The target is a bacterial plasmid stabilization protein.

Target sequence: MRYLLSFLPEVEEDAVSAYVWYEEKYKGLGEEFLRAFYASTAEIARTPNLYPKIYKNFHRKLLKRFPYAVYFLIESGAVIVYGLFHCARNPYLIQEKINNRPS

Starting minibinder sequence: MEELIEKFEELYEEIDPDFTDPEEIFKAFVVLNEIMEEDELGDDEVYDLAAKFFTGMEENGGEDVEAELVARYLEELQ

Co-folded model of the target and the binder:
Amino acid sequence: MRYLLSFLPEVEEDAVSAYVWYEEKYKGLGEEFLRAFYASTAEIARTPNLYPKIYKNFHRKLLKRFPYAVYFLIESGAVIVYGLFHCARNPYLIQEKINNRPS
Amino acid sequence: MEELIEKFEELYEEIDPDFTDPEEIFKAFVVLNEIMEEDELGDDEVYDLAAKFFTGMEENGGEDVEAELVARYLEELQ
């Protein structure tokens, strides 16, 4: 059973920021980052409960090949992506950020 | 997972403190990616490893080479 997939508006900003950073450093890498991100969220939507809760009701999936993590909630047959952050970012700051994002 | 973390720590400790040998750095990065792809660690453990590697290089005068490492990884170790 596949879950419906949605993204908070702030996640678009997260993805664009990472895209710009990689693309400025290495041409074409920003496109590969977005491909990895969207492939990962599609995987999440197929089996979201495979990924354990790591903070309150939030689940986390680490991207393949890029040092980034996707944070999401599962509600009523839907996956709501709350954030996309570098793995070297302080987890307490990540937690603060996703707690302040309205659904 | 313990074996991969121990391997990462050993490879990281072998990197010259000025972070100038790209092969030593890449070897450690490959193992770090293997650890992250297993996706078995909590946020504290992921942060400890990622910050050690990426922030540690910047703090010790190394250039930020993350993009080059990722690009090489994609080309060689898809």
């Amino acid at each position: 059973m596949r879950y419906l997939l949605s993204f908070l508006p702030e996640v678009e900003e997260d993805a664009v920021s990472a895209y710009v950073w990689y693309e400025e450093k290495y041409k074409g890498l920003g496109e590969e980052f977005l491909r990895a991100f969207y492939a990962s969220t599609a995987e999440i939507a197929r089996t979201p409960n495979l990924y354990p809760k790591i903070y309150k009701n939030f689940h986390r999936k680490l991207l393949k090949r890029f040092p980034y993590a996707v944070y999401f909630l599962i509600e009523s047959g839907a996956v709501i992506v709350y954030g996309l952050f570098h793995c070297a970012r302080n987890p307490y700051l990540i937690q603060e950020k996703i707690n302040n994002r309205p659904s | 997972m313990e074996e991969l973390i121990e391997k990462f720590e050993e490879l990281y400790e072998e990197i010259d403190p000025d972070f100038t040998d790209p092969e030593e750095i890449f070897k450690a990065f490959v193992v770090l990616n293997e650890i992250m792809e297993e996706d078995e660690l909590g946020d504290d453990e992921v942060y400890d490893l990622a910050a050690k590697f990426f922030t540690g290089m910047e703090e010790n005068g190394g250039e930020d080479v993350e993009a080059e490492l990722v690009a090489r990884y994609l080309e060689e170790l898809q």

All structures here are computed models, and all binding outcomes are predicted from them rather than measured.

Problem: The binder's Ala67, in helix 4, touches target Lys25. How does Ala67→Leu compare with the template, meaning the best design so far, here the starting sequence?

Solution: The two are about level by the score, so the template stays. Leucine also reaches target Trp21 and Tyr22, but the binder shifts and loses loop contacts with target Arg60, possibly cancelling the gain.

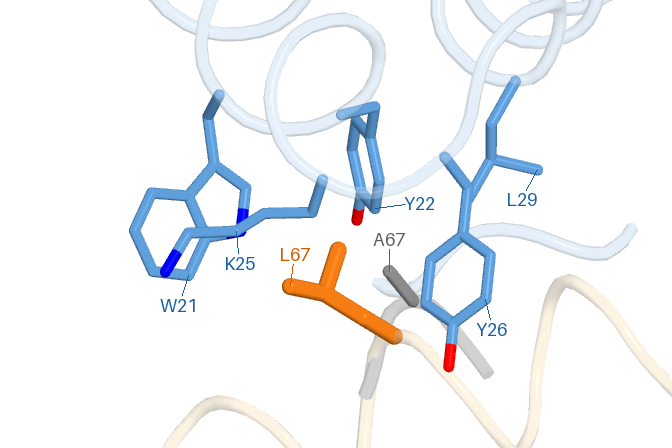
Ala67→Leu near target Trp21, Tyr22 and Lys25, with the old side chain gray, the new one orange and target residues blue. Only one of the repeated predictions is pictured each time, with dashes for its possible hydrogen bonds; the description keeps to bonds found in a majority of the models.

Problem: Binder Glu66 hydrogen-bonds to target Tyr22 and His86, Val70 touches target Leu29 and Phe66, and Thr55 and Asp64 lack steady contacts. What does Thr55→Tyr/Asp64→Leu/Glu66→Met/Val70→Asp do?

Solution: This design is far inferior by the score, and no reliable binding arrangement emerges. Removing glutamate's hydrogen bonds and placing a charge against a hydrophobic patch are both plausible causes.

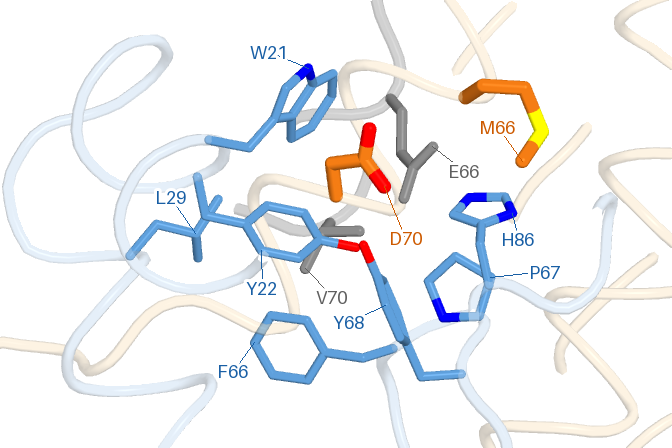
Glu66→Met/Val70→Asp, overlaid on the earlier pose, near target Tyr22, Leu29, Phe66 and His86.

Problem: Binder Glu66 also lies against target Trp21 and Pro67, while Leu74 meets target Glu32, Arg65 and Phe66. How does Glu66→Tyr/Leu74→Met fare?

Solution: By the score, it is inferior. Tyrosine keeps glutamate's partners, but methionine exchanges target Arg65 and Phe66 for Leu29, and the binder moves. Either mutation could be responsible.

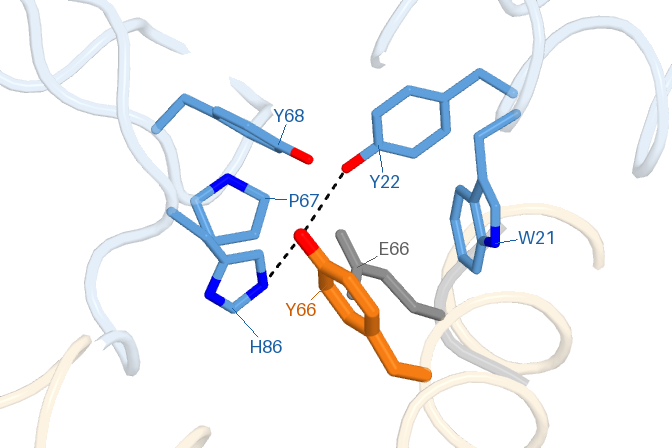
Glu66→Tyr beside target Trp21, Tyr22, Pro67 and His86.

Problem: Binder Ala71 touches target Tyr26 and Leu29, on the same helix as Glu66, Val70 and Leu74. What follows from Glu66→Trp/Val70→Met/Ala71→Glu/Leu74→Met?

Solution: The result is inferior by the score. In a shifted pose, tryptophan has no steady partner, both methionines touch only target Leu29, and the new glutamate only target Tyr26. Helix 4 appears to lose much of its fit.

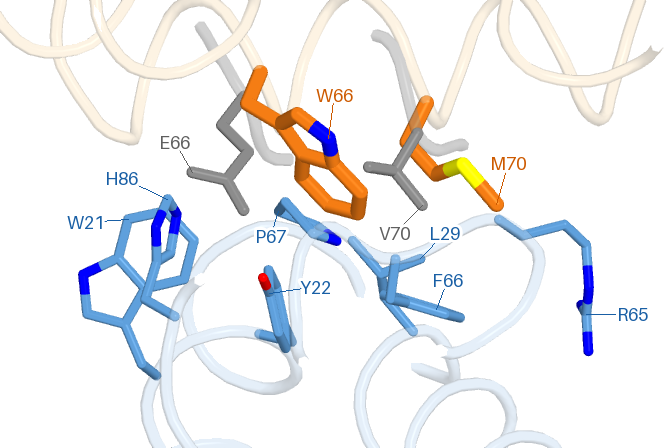
Glu66→Trp/Val70→Met with target Tyr22, Leu29, Phe66 and His86.

Problem: Binder Val70 rests against target Leu29 and Phe66. What happens with Val70→Ile?

Solution: The design is superior by the score and becomes the template. Isoleucine keeps both partners and adds target Tyr22. Its extra carbon probably fills the hydrophobic patch more fully while preserving valine's branching near the backbone.

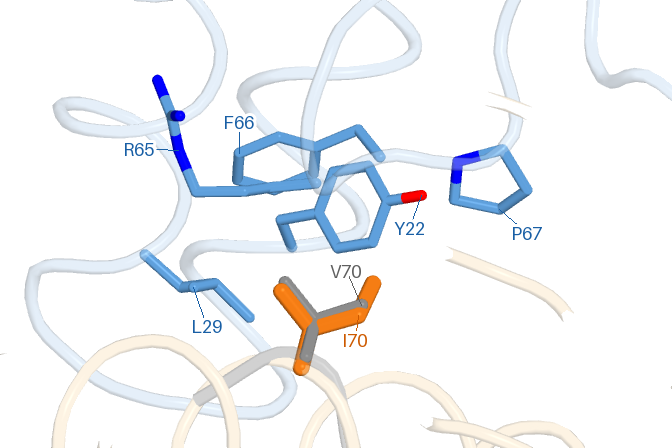
Val70→Ile among target Tyr22, Leu29 and Phe66.

Problem: Binder Leu41 makes a backbone hydrogen bond to target Arg60, Asp64 pairs with target Lys25, Glu66 bonds to target Tyr22 and His86, and Tyr73 touches target Arg65. How does Leu41→Met/Asp64→Ser/Glu66→Trp/Tyr73→Asp compare?

Solution: It is far inferior by the score. Methionine only grazes the target, serine replaces a salt bridge with a hydrogen bond, and aspartate makes no steady contact. Tryptophan meets target Pro67 and the Arg65 backbone but loses glutamate's bonds, one likely cost among several.

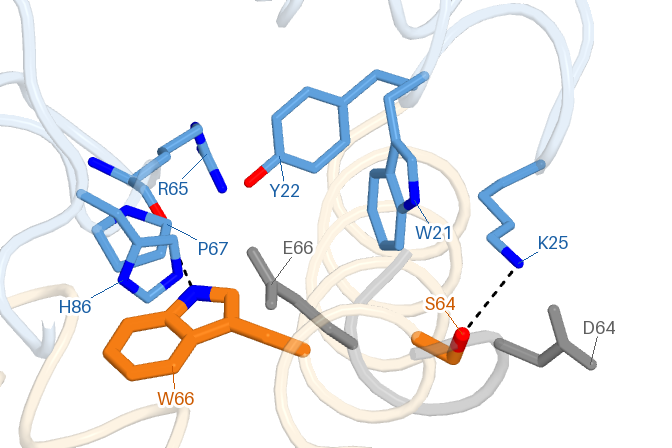
Asp64→Ser/Glu66→Trp near target Tyr22, Lys25, Arg65 and His86.

Problem: In the binder's loops, Leu41 bonds through its backbone to target Arg60, and Glu63 brushes target Trp21 and Lys25. What comes of Leu41→Glu/Glu63→Pro?

Solution: Superior by the score, this pair is carried forward. Glutamate touches target Leu50, while proline remains at the fringe. Proline may stiffen its loop, but the contacts do not clearly explain the gain, and neither mutation is tested alone.

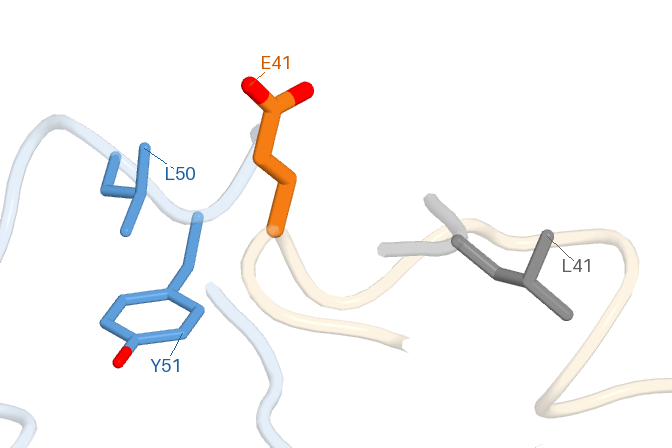
Leu41→Glu near target Leu50 and Tyr51, with the old binder overlaid on the new pose.

Problem: Binder Glu40 skims target Leu50 and Tyr51. Tyr47, in the binder's helix 3, contacts target Arg60, Leu62, Ala69 and Cys87, hydrogen-bonding to target Tyr71 and the Cys87 backbone. What does Glu40→Leu/Tyr47→Val do?

Solution: The design proves far inferior by the score. Leucine stays peripheral, and valine retains only target Arg60 and Leu62. Losing tyrosine's reach and hydroxyl is the likelier cause.

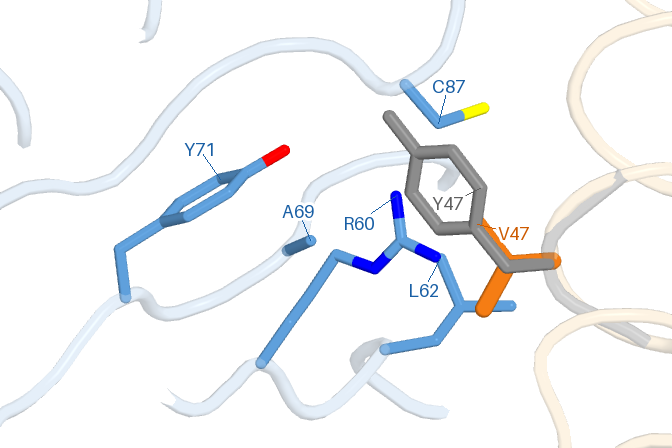
Tyr47→Val with target Arg60, Leu62, Tyr71 and Cys87.

Problem: Binder Pro63 lightly contacts target Trp21 and Lys25, and Glu66 bonds to target Tyr22 and His86. Where does Pro63→Asn/Glu66→Leu stand?

Solution: By the score, it is far inferior to the template. Asparagine settles against target Trp21, but leucine touches only target Pro67. Its nonpolar side chain cannot replace glutamate's hydrogen bonds, which probably contributes.

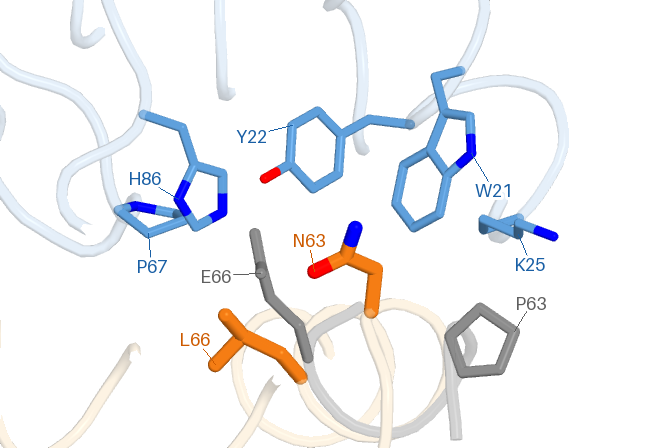
Pro63→Asn/Glu66→Leu beside target Trp21, Tyr22, Pro67 and His86.

Problem: In this template, binder Ile70 contacts target Tyr22 and Phe66. How does Ile70→Phe fare?

Solution: Phenylalanine is far inferior by the score. It adds target Leu29, Arg65 and Pro67, yet binder Glu66 loses its Pro67 contact and binder Glu37 its salt bridge to target Lys64. The ring may be too bulky, disturbing the surrounding fit.

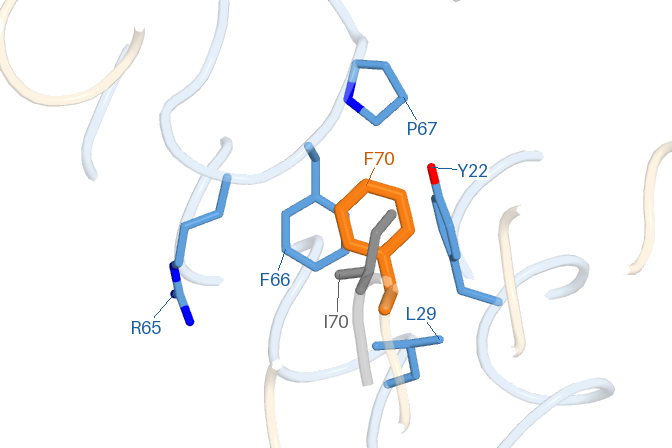
Ile70→Phe among target Tyr22, Leu29, Arg65, Phe66 and Pro67.

Problem: With binder Ile70 again against target Tyr22 and Phe66, what about Ile70→Met?

Solution: This design is inferior by the score. Methionine keeps target Phe66 but trades Tyr22 for Leu29. A flexible chain seems to suit this patch less than a compact, branched one.

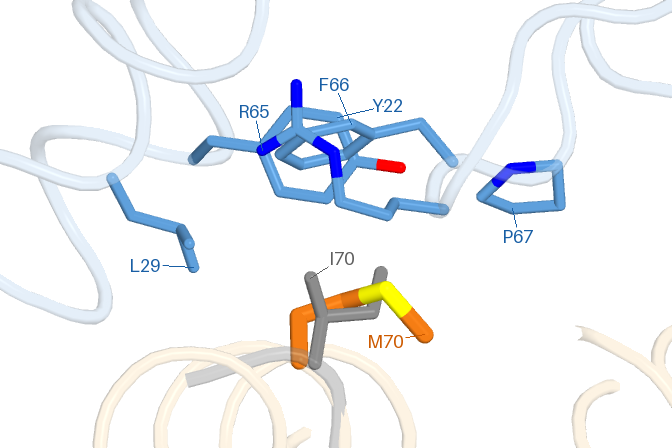
Ile70→Met near target Tyr22, Leu29 and Phe66.

Problem: Binder Ala50 just reaches target Leu62 and Cys87, while the binder's Glu13, Gly56 and Met57 have no steady target partners. What results from Glu13→Asp/Ala50→Val/Gly56→Ser/Met57→Val?

Solution: The design is superior by the score, and all four mutations enter the template. Of these, only Val50 engages the target, at Leu62, Pro67 and Cys87. Fuller hydrophobic packing is a plausible reason, though the others could act through the binder's fold.

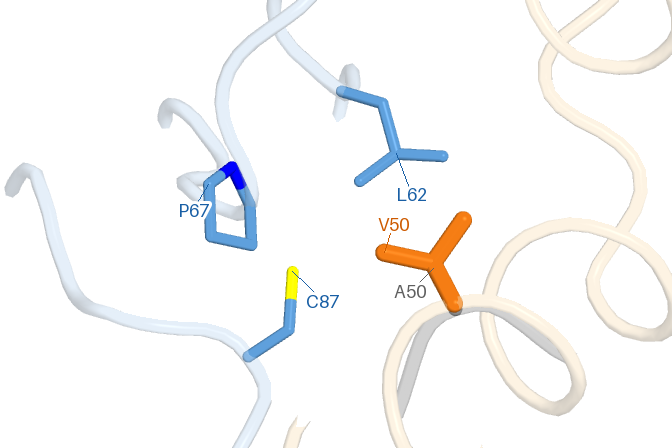
Ala50→Val with target Leu62, Pro67 and Cys87.

Problem: Binder Glu37, in helix 2, now touches target Lys64 without a salt bridge. What does the charge reversal Glu37→Arg do?

Solution: Little changes by the score, and the template is kept. Arginine only grazes that lysine, suggesting that this contact contributes little.

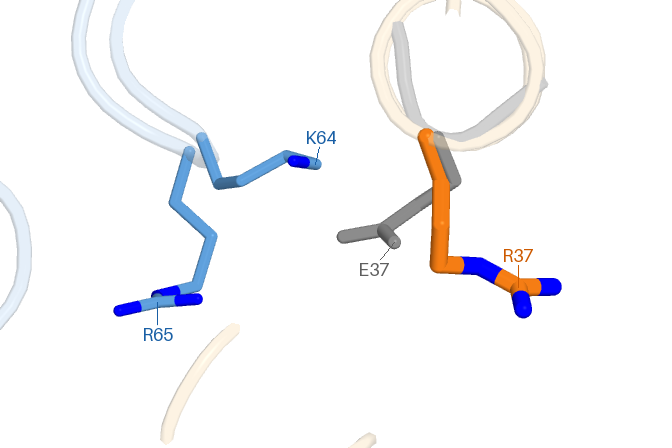
Glu37→Arg beside target Lys64 and Arg65.

Problem: Binder Tyr47 lies against target Arg60, Leu62 and Cys87 and hydrogen-bonds to target Tyr71. How does Tyr47→Met compare?

Solution: It is inferior by the score. Methionine keeps the three packing partners but loses the hydrogen bond, and binder Val50 and Ala51 each lose a contact. As the earlier valine also suggests, the ring and hydroxyl seem to offer more than hydrophobicity alone.

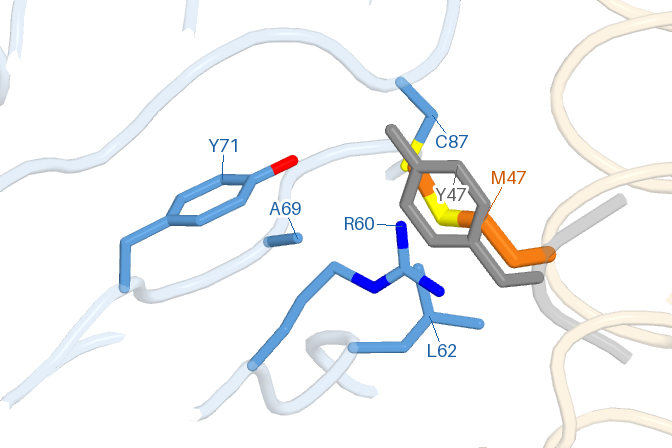
Tyr47→Met among target Arg60, Leu62, Tyr71 and Cys87.

Problem: Binder Ala51, Phe54 and Tyr73 touch target Cys87, Pro67 and Arg65 respectively, and Glu58 forms a salt bridge with target Arg89. What follows from Ala51→Glu/Phe54→Leu/Glu58→Arg/Tyr73→Met?

Solution: The combination is far inferior by the score. Leucine and methionine keep the old partners, and leucine and arginine reach target His86, but the salt bridge disappears and Glu51 hardly engages the target. A positive charge near target Arg89 may be one of several costs.

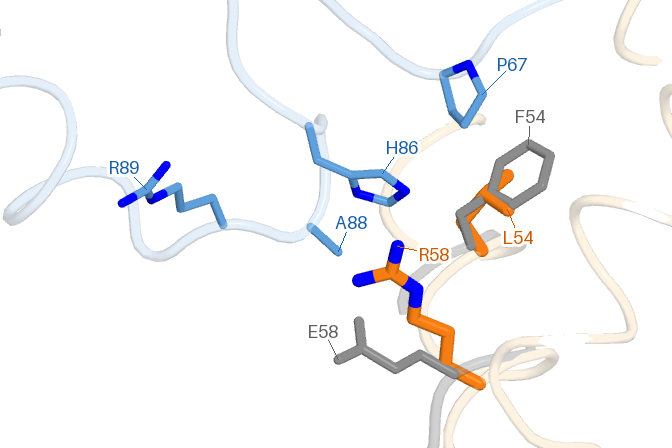
Phe54→Leu/Glu58→Arg near target Pro67, His86 and Arg89.

Problem: Binder Tyr47 spans target Arg60, Leu62, Tyr71 and Cys87, while Ile70 meets target Tyr22, Leu29 and Phe66. How does Tyr47→Val/Ile70→Gln fare?

Solution: By the score, this design is far inferior. Valine loses target Tyr71 and Cys87. Glutamine bonds to the target's Arg65 backbone but loses Tyr22 and brings a polar group into hydrophobic surroundings. Both mutations may hurt.

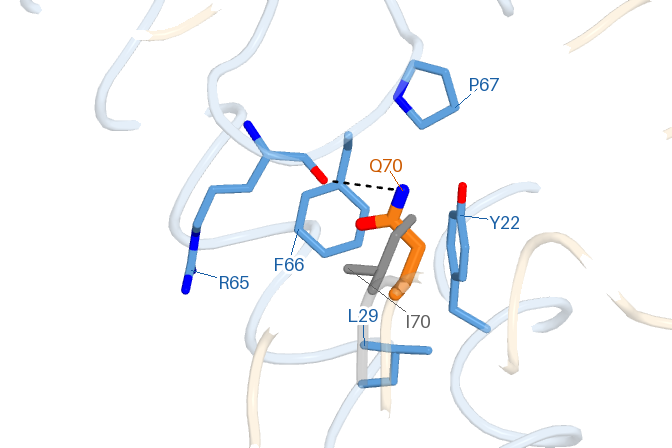
Ile70→Gln with target Tyr22, Leu29, Arg65 and Phe66.

Problem: Binder Val50 sits against target Leu62, Pro67 and Cys87. What happens with Val50→Trp?

Solution: The designs are comparable by the score, so valine stays. Tryptophan gives up target Cys87 and gains Arg65 and Phe66. This site apparently has room for bulk without rewarding it.

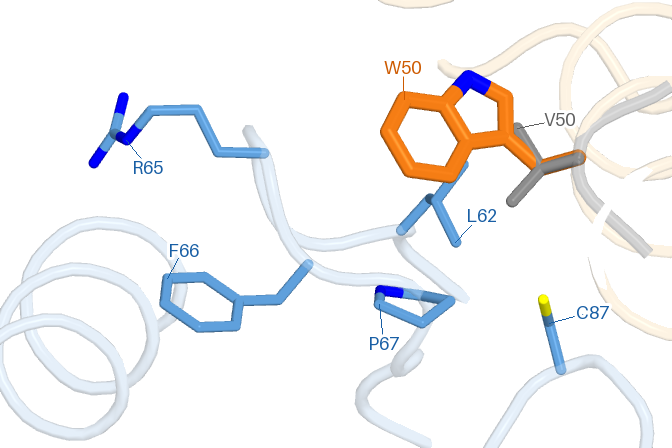
Val50→Trp among target Leu62, Arg65, Phe66, Pro67 and Cys87.

Problem: Binder Glu66 contacts target Trp21 and Pro67 and hydrogen-bonds to target Tyr22 and His86. What does Glu66→Tyr do alone?

Solution: Tyrosine is far inferior by the score. It still bonds to target His86 but no longer to Tyr22. The earlier design with this tyrosine kept both bonds and was also inferior, so glutamate's charge or smaller size may matter too.

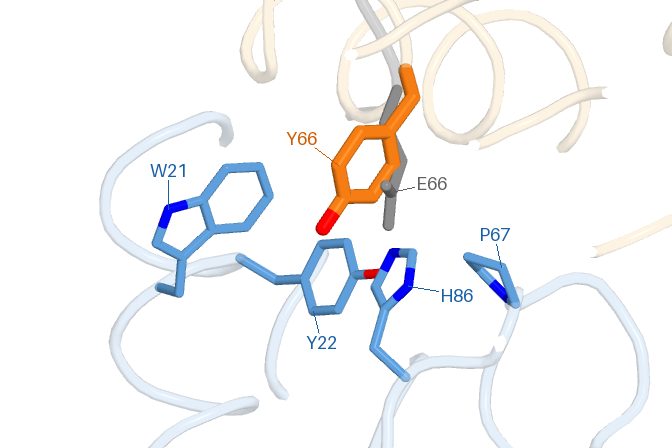
Glu66→Tyr near target Trp21, Tyr22, Pro67 and His86.

Problem: Binder Pro63 makes glancing contact with target Trp21 and Lys25. Where does Pro63→Val stand?

Solution: It roughly ties by the score, and proline remains. Valine is just as peripheral, which suggests that proline's rigidity is not essential here.

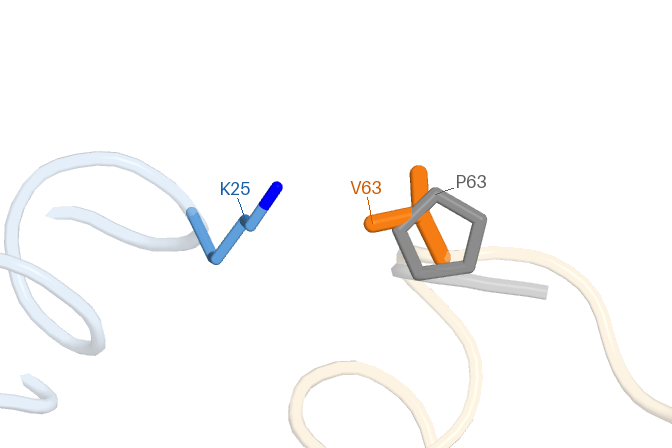
Pro63→Val beside target Lys25.

The best design overall carries Glu13→Asp/Leu41→Glu/Ala50→Val/Gly56→Ser/Met57→Val/Glu63→Pro/Val70→Ile. It is far superior to the start by the score, and its interface is predicted with confidence.

Final sequence: MEELIEKFEELYDEIDPDFTDPEEIFKAFVVLNEIMEEDEEGDDEVYDLVAKFFTSVEENGGPDVEAELIARYLEELQ

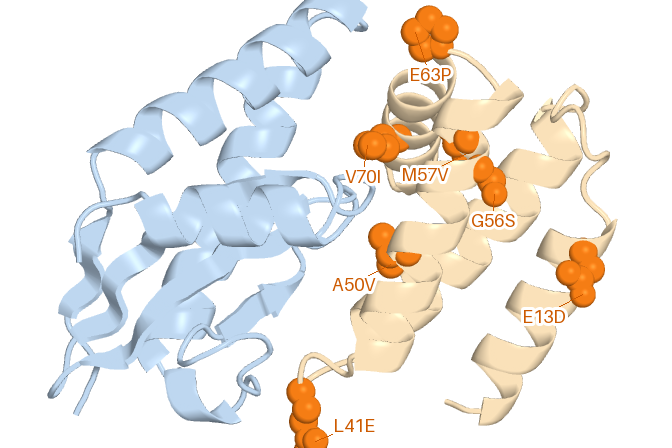
The final complex, with the target pale blue, the binder pale orange and side chains that differ from the start as orange spheres.

The predictions favor an interface carried by binder helices 3 and 4. Position 66 calls for glutamate, bonding to target Tyr22 and His86. Position 70 prefers isoleucine against target Tyr22, Leu29 and Phe66, and position 47 prefers tyrosine, lying across target Arg60, Leu62 and Cys87 and bonding to target Tyr71. Position 50 accommodates a hydrophobic residue, with valine sufficient. Around these, binder Asp44, Glu58 and Asp64 pair with target Arg60, Arg89 and Lys25, although their separate contributions are untested.

The predictions disfavor hydrophobic or aromatic replacements for binder Glu66, aliphatic ones for Tyr47, and phenylalanine or methionine at position 70. Polar residues at 70 also look unsuitable, though they appear only alongside other mutations. Extra contacts alone do not improve predicted binding: the side chain's shape and chemistry must suit the site.